# Design review: a minibinder for a DUF2237 domain-containing protein

Target sequence: MTPLFAAGRNSPGSGRQSHFKLHPTERDTEYVRERNVLGGPLEPCGTEPLTGYYRDGCCSTGPEDLGRHTICAVMTAEFLEHQRSIGNDLLTPVPEYRFPGLLPGDRWCVTALNWLRAHHDGCAAPVVLACTHERTLEVVPLEVLQEHKVDVPDDLANL

Starting binder sequence: RTPLERLLESGSSDLAKIIDAASRMVDRGERIEDFYIEVMRFQAARSPDPELARRLRAVIARAERLNQ

The two are predicted to dock like this:
Amino acid sequence: MTPLFAAGRNSPGSGRQSHFKLHPTERDTEYVRERNVLGGPLEPCGTEPLTGYYRDGCCSTGPEDLGRHTICAVMTAEFLEHQRSIGNDLLTPVPEYRFPGLLPGDRWCVTALNWLRAHHDGCAAPVVLACTHERTLEVVPLEVLQEHKVDVPDDLANL
Amino acid sequence: RTPLERLLESGSSDLAKIIDAASRMVDRGERIEDFYIEVMRFQAARSPDPELARRLRAVIARAERLNQ
């Protein structure tokens, strides 16, 4: 019982600057924001509920985020029940950890491995690729994420 | 929860540790759940170290035979 997963969720959210403050400061290719799985700038996942390992609305990650809370997932009843059944209760509020309990439709930065298990079991939550951190690819193949995308990375509107 | 499972769930990409933990389970005849076999297969495929990748694939093959 290394409550690293719980402790990781409990990290104070007030120190978020390191993951989202970098604007293009010099050249258009240097020190941009963290990247999403599409190679673009990582976009905020959601603020109601306020998500992210750092509770800053982004699926940012760092060395202390061992579980890679990097997938911006859209909760479904099926995914929530699946996660509970494997020991990852996302339904019950835990105020001590600033975890509000999730409802279908909420966006949340979930751990890459728990999401992958949901995929393996046929229960993967939809993912927002633009808001999903590139380090997810250390655990989940892009092709698998793309099977569940709800944003449109290459629709005809992208001319 | 097995040491292999804890290692993989913590997000480790240390293939040497993964190989050691998986080998110990297979040597004892312990079954590795198919989900974790798929996780290990992906780690082998993305490894930049061809020797570690080969060793991990060998352990995976042993685990798969045990699961049959």

All structures and outcomes here were computed, with effects judged by comparing predicted interfaces, and none was measured.

## 1. S10W+Q43R

Binder S10, in helix 1, grazed target L66 and G67, while Q43, in helix 3, hydrogen-bonded to the backbone of target E138. Replacing both gave a much poorer predicted binder than the starting design, which remained the current lead. W10 settled against L66, but R43 only brushed E138. Binder R46 gained a hydrogen bond to the backbone of target L137, yet the new contacts apparently did not offset the costs.

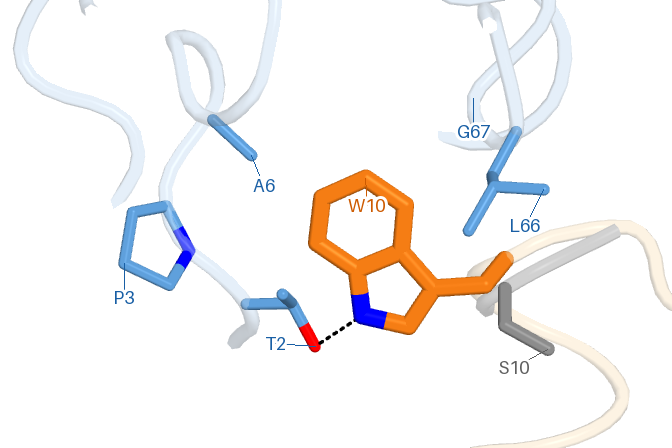
S10W near target L66 and G67, with the old side chain gray, the new one orange and target residues blue. Throughout, dashed lines are the polar contacts of just the one model drawn; some don't hold up in repeat predictions, and the text doesn't count them.

## 2. F35D+Y36E

In helix 3, binder F35 lay against target L113, L116, R117 and H120, and Y36 hydrogen-bonded to R117. With both made acidic, the candidate was a far poorer predicted binder and could not be placed reliably. Acids might seem suited to R117, but they probably could not stand in for aromatic rings beside the target's leucines.

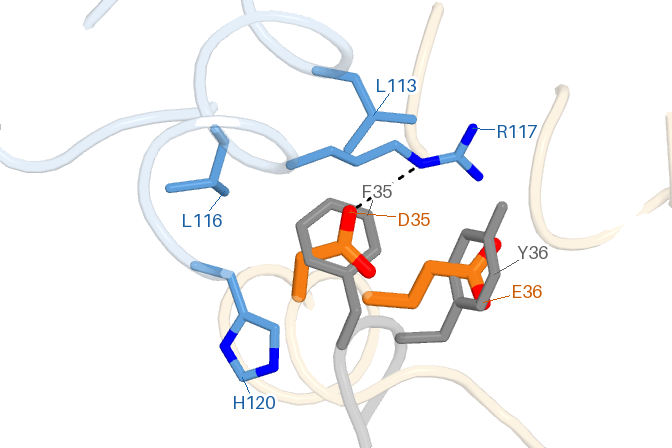
F35D+Y36E with target L113, L116, R117 and H120.

## 3. E9M+S10M

Both replacements fell in helix 1, where binder E9 rested on target L113 and S10 skimmed L66 and G67. The result was a much poorer predicted binder. M9 kept the L113 contact, while M10 met L66 and made a backbone hydrogen bond to target R68. These contacts did not explain the decline.

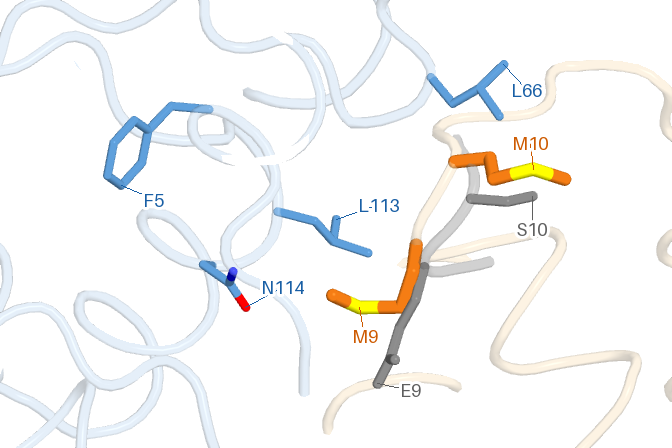
E9M+S10M near target L66, L113 and N114.

## 4. F35Y+R46Y

Tyrosine replaced binder F35, on the target's L113–H120 helix, and R46, which leaned on target E138. This candidate was a far poorer predicted binder, with no dependable binding position. A hydroxyl at 35 may have been hard to accommodate against the helix, though its effect could not be separated from that of R46Y.

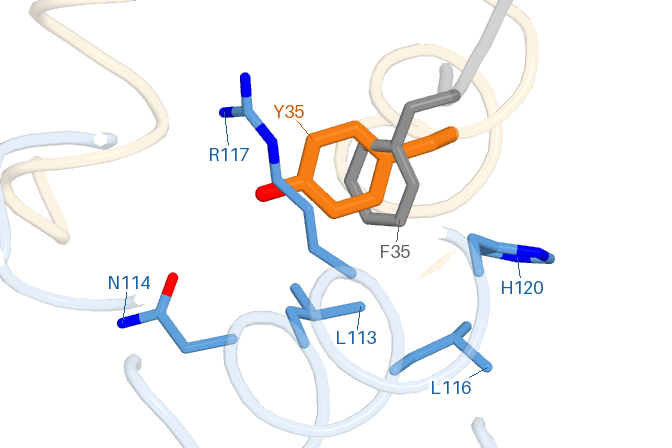
F35Y with target L113, L116, R117 and H120.

## 5. T2N+F42R

Binder T2, in the opening loop, had no lasting target contact, whereas F42, in helix 3, covered target V139, V140 and P141. A much poorer predicted binder resulted, and its placement was uncertain. Putting a charge on that nonpolar patch was a plausible cause, although T2N was not tested alone.

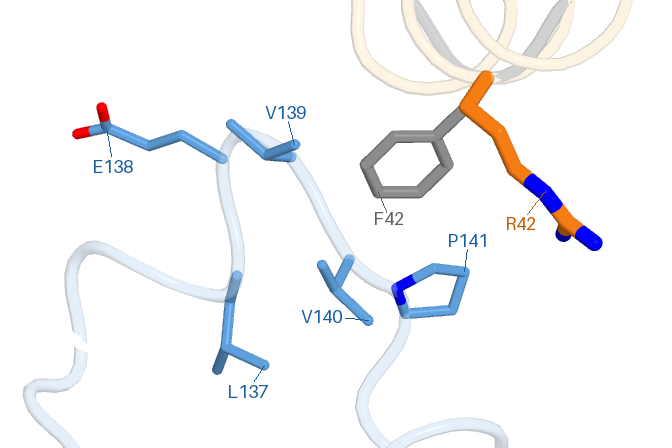
F42R laid onto the earlier design's pose, beside target V139, V140 and P141.

## 6. R6E+E33D

Binder R6, in helix 1, made no steady contact, and E33, in the loop before helix 3, formed a salt bridge with target R117. The pair produced a better predicted binder, which became the current lead. Neither E6 nor D33 held a steady target contact, so the contacts offered no explanation. The gain came despite losing the salt bridge.

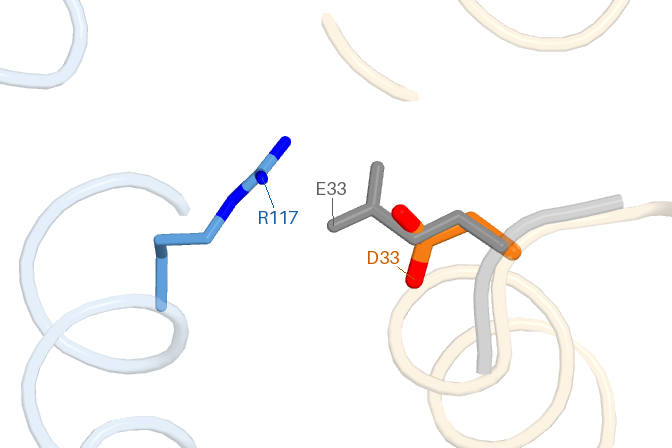
E33D beside target R117.

## 7. Y36D+F42A

In the current lead, binder Y36 hydrogen-bonded to target R117, and F42 lay across target E138 through P141. Shrinking both made a far poorer predicted binder that found no reliable position. Alanine probably left the nonpolar patch uncovered, and aspartate lacked tyrosine's reach.

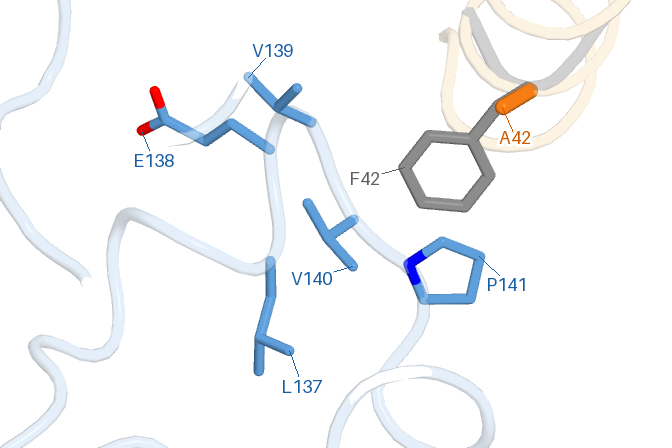
F42A laid onto the earlier design's pose, near target E138, V139, V140 and P141.

## 8. R1I+Q43V

Binder R1, at the chain's start, had no stable contact, while Q43 hydrogen-bonded to the backbone of target E138. The candidate was a much poorer predicted binder, without a trustworthy pose. Valine's side chain could not make that bond, and its branching suits helices less well; either may have contributed.

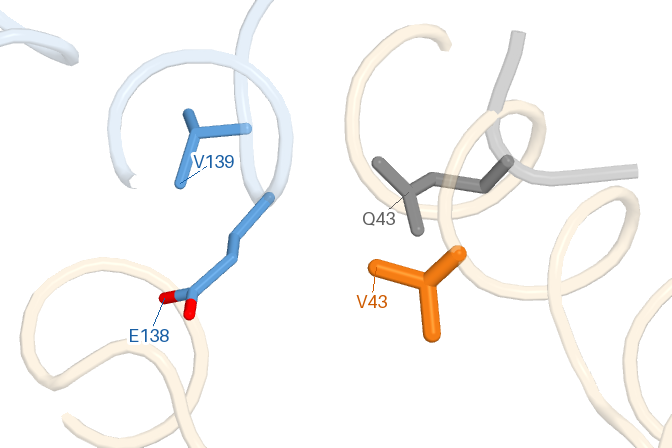
Q43V near target E138 and V139.

## 9. R31P+R46F

Binder R31 sat in a loop with no steady target contact, and R46, in helix 3, rested against target E138. This was a better predicted binder, and it took over as the current lead, retaining R6E+E33D.

P31 made no steady contact either, while F46 lay against target L137 and E138. Binder F42 left target V139 and V140 and reached L116, binder E38 gained a hydrogen bond to target H120, and binder Q43 lost its bond to E138. The new ring may have reseated helix 3, or proline may have stiffened the preceding loop.

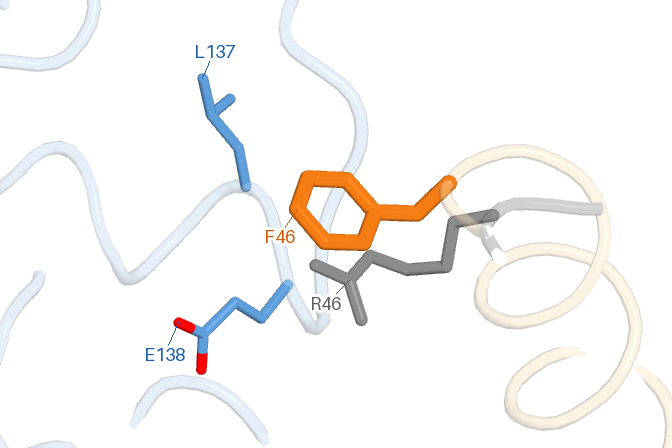
R46F against target L137 and E138.

## 10. L8Q+V39I

Binder L8, in helix 1, lightly touched target L113, and V39, in helix 3, sat against the same leucine. The replacements yielded a far poorer predicted binder whose position was unresolved. An extra carbon at 39 might have crowded L113, or glutamine at 8 might have disturbed the binder's own packing.

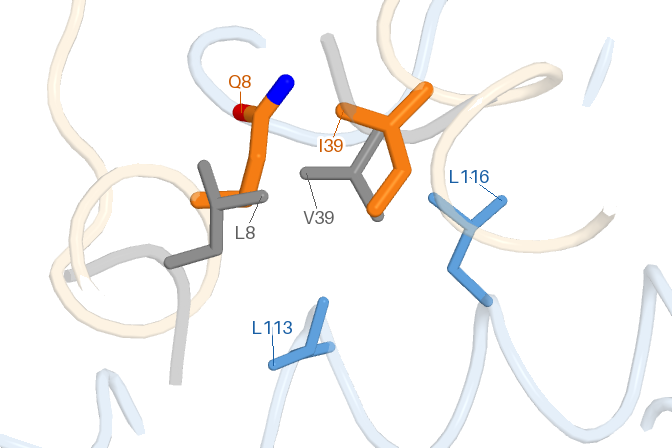
L8Q+V39I near target L113 and L116.

## 11. Y36S+E38K

These helix 3 positions both supplied hydrogen bonds, binder Y36 to target R117 and E38 to target H120. Changing them gave a much poorer predicted binder with no credible placement. Serine was probably too short to reach R117, and lysine brought positive charge toward an already basic stretch.

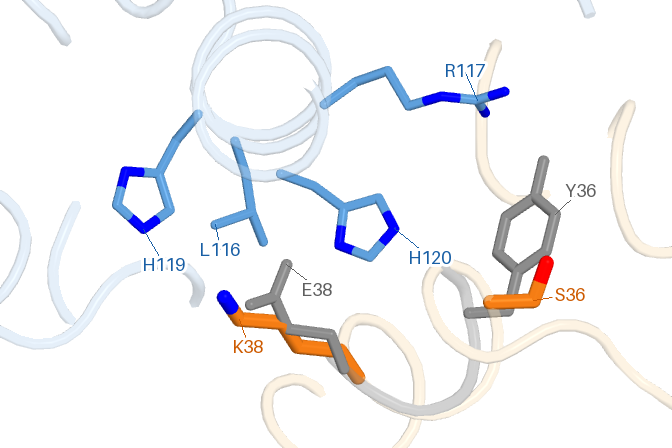
Y36S+E38K with target L116, R117, H119 and H120.

## 12. F35A+F42R

Binder F35 covered target L113, L116, R117 and H120, while F42 now lay against target L116 and P141. Without the two rings, the candidate was a far poorer predicted binder and could not be positioned with confidence. The pair likely removed much of the interface's nonpolar core.

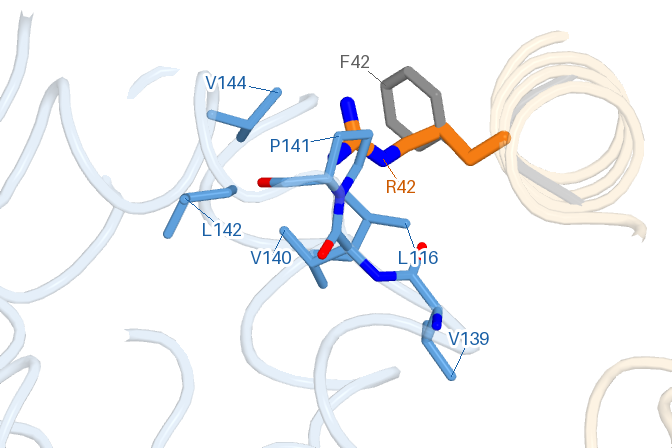
F42R laid onto the earlier design's pose, near target L116, V140 and P141.

## 13. V39R+F42M

Binder V39 contacted target L113, and F42, a helical turn away, contacted target L116 and P141. The outcome was a much poorer predicted binder, its pose uncertain. Arginine was probably too large and charged to sit against L113, and methionine, though nonpolar, lacked a flat, rigid face.

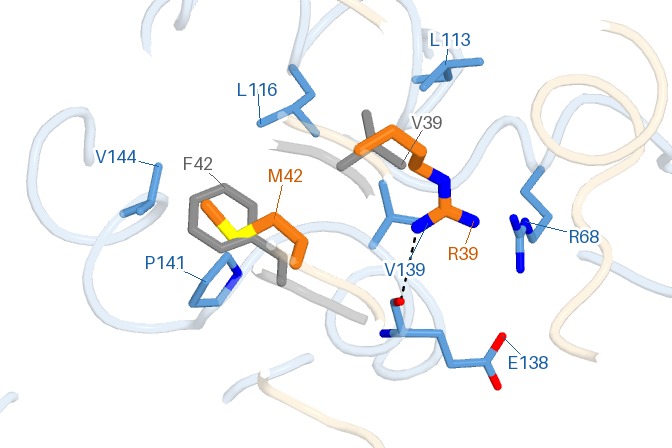
V39R+F42M near target L113, L116 and P141.

## 14. D34E+E38D

Two helix 3 acids traded lengths: binder D34, which grazed target H120, and E38, which hydrogen-bonded to it. The swap made a far poorer predicted binder. Both new residues only brushed H120, and the hydrogen bond was gone. Since charge was unchanged, the result suggested that reach and geometry mattered here.

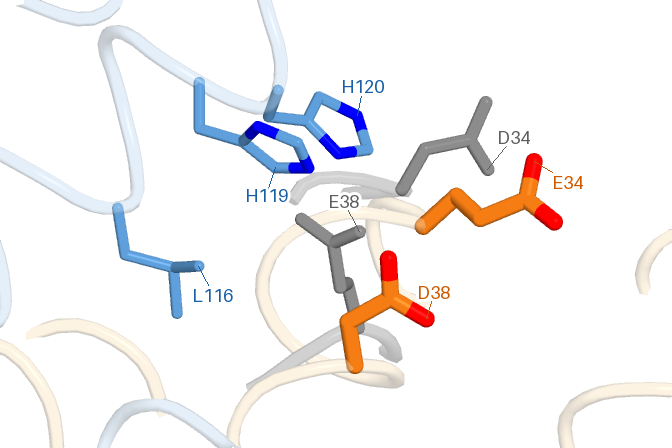
D34E+E38D beside target L116, H119 and H120.

## 15. L8E+E9F

Binder L8 skimmed target L113, while E9 lay against it and, in the current lead, formed a salt bridge with target R117. This candidate was a much poorer predicted binder and had no well-defined position. Phenylalanine could not keep the salt bridge, and a charge at 8 may have unsettled helix 1.

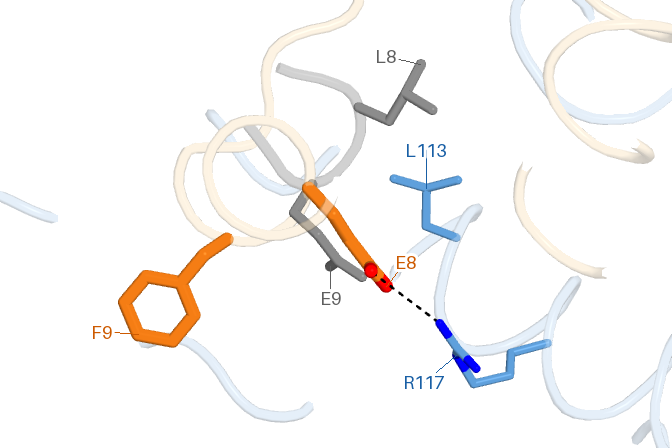
L8E+E9F near target L113 and R117.

## 16. E38M+F46M

Methionine replaced binder E38, hydrogen-bonded to target H120, and F46, which lay on target L137 and E138. A far poorer predicted binder emerged. M38 contacted target L116 and H120 without the hydrogen bond, M46 shifted to target V139, and binder Q43 regained its bond to the E138 backbone. Flexible nonpolar chains seemed a weak substitute for the acid and ring together.

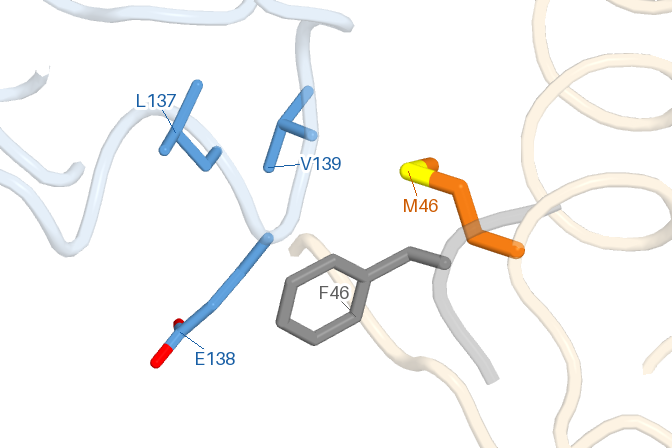
F46M near target L137, E138 and V139.

## 17. L8Y+S13L

Binder L8 had only slight contact with target L113, as did S13, in the loop after helix 1, with target R68. The candidate was a better predicted binder and became the current lead, keeping the earlier accepted replacements.

Y8 still only grazed L113, but L13 nestled against target R68 and E138, plausibly covering the nonpolar parts of their side chains. Binder F46 gave up target L137 and gained V139 and P141. At target R117, binder D33 formed a salt bridge while Y36 lost its hydrogen bond. Neither replacement could be credited alone.

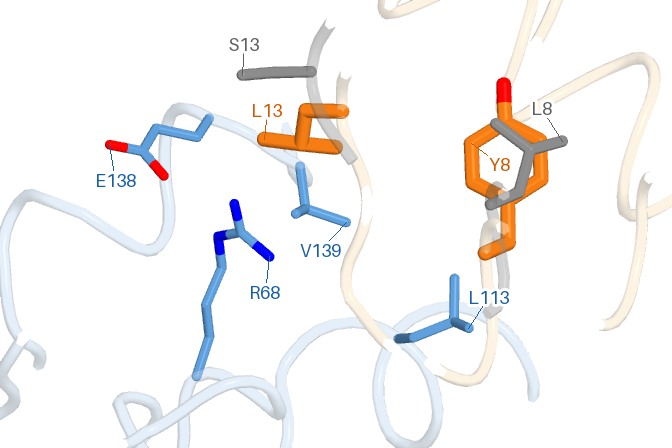
L8Y+S13L with target R68, L113, E138 and V139.

## 18. S10G+L13K

Binder S10 brushed target L66, and L13 sat against target R68 and E138. The pair gave a poorer predicted binder. G10 still brushed L66. K13 kept leucine's contacts and added a salt bridge to E138, but came close to the positive charges of target R68 and R135. Repulsion may have outweighed the bridge, and glycine may have loosened helix 1.

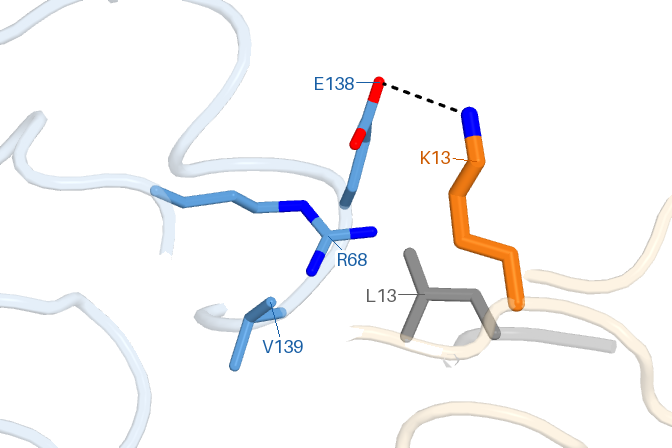
L13K among target R68, E138 and V139.

## 19. F35L+F42E

Binder F35 lay along the target's L113–H120 helix, and F42 against target L116 and P141. Replacing them produced a far poorer predicted binder with no reliable pose. Leucine probably covered less of the helix, while glutamate would have put a charge against nonpolar residues.

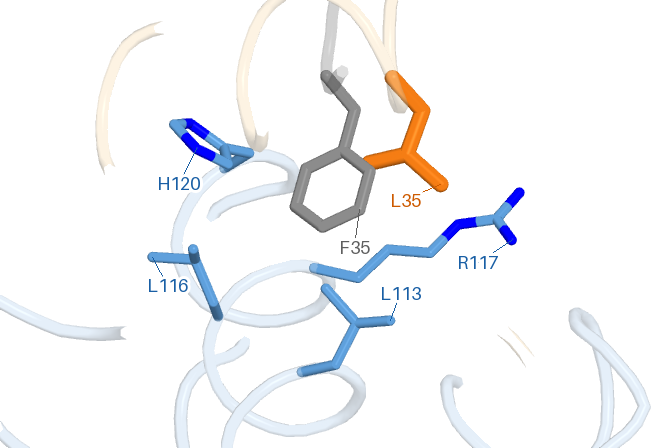
F35L with target L113, L116, R117 and H120.

## The final design and what the target wants

Candidate 17 was the best overall, carrying R6E+L8Y+S13L+R31P+E33D+R46F. It was a far better predicted binder than the starting design, with a confidently modelled interface.

Final binder sequence: RTPLEELYESGSLDLAKIIDAASRMVDRGEPIDDFYIEVMRFQAAFSPDPELARRLRAVIARAERLNQ

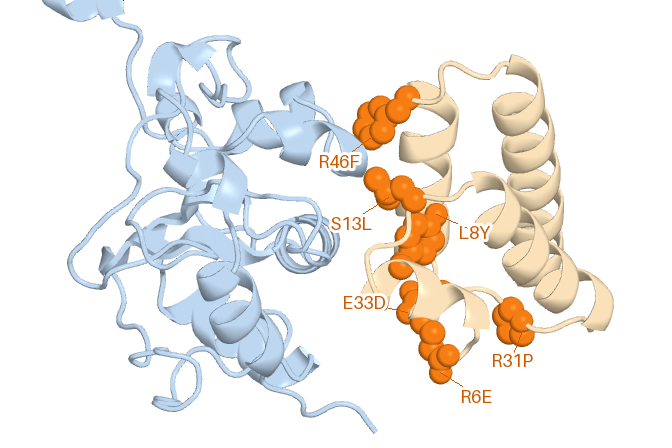
The final complex, with the target pale blue, the binder pale orange and side chains that differ from the start as orange spheres.

The predictions favored three phenylalanines along binder helix 3: F35 against target L113, L116, R117 and H120, F42 against L116 and P141, and F46 across E138 through P141. Every candidate that replaced one was a much poorer predicted binder, even when the substitute was tyrosine, leucine or methionine. Replacements always came in pairs, however, so individual preferences remained inferences.

Around that core, the predictions favored acids on the binder: glutamate at 38 to hydrogen-bond with target H120, and aspartate at 33, which bridged to target R117 in the final design though not in every lead. In the loop after helix 1, binder G11 made a backbone hydrogen bond to target R68, and leucine at 13 appeared to suit the space by R68 and E138.

The predictions argued against charge at binder positions 35, 39 and 42, lysine at 13 or 38, and shorter side chains at 36 or 38. Added contacts alone were no guide, since bulky residues at 10 reached target L66 in candidates that were much poorer predicted binders.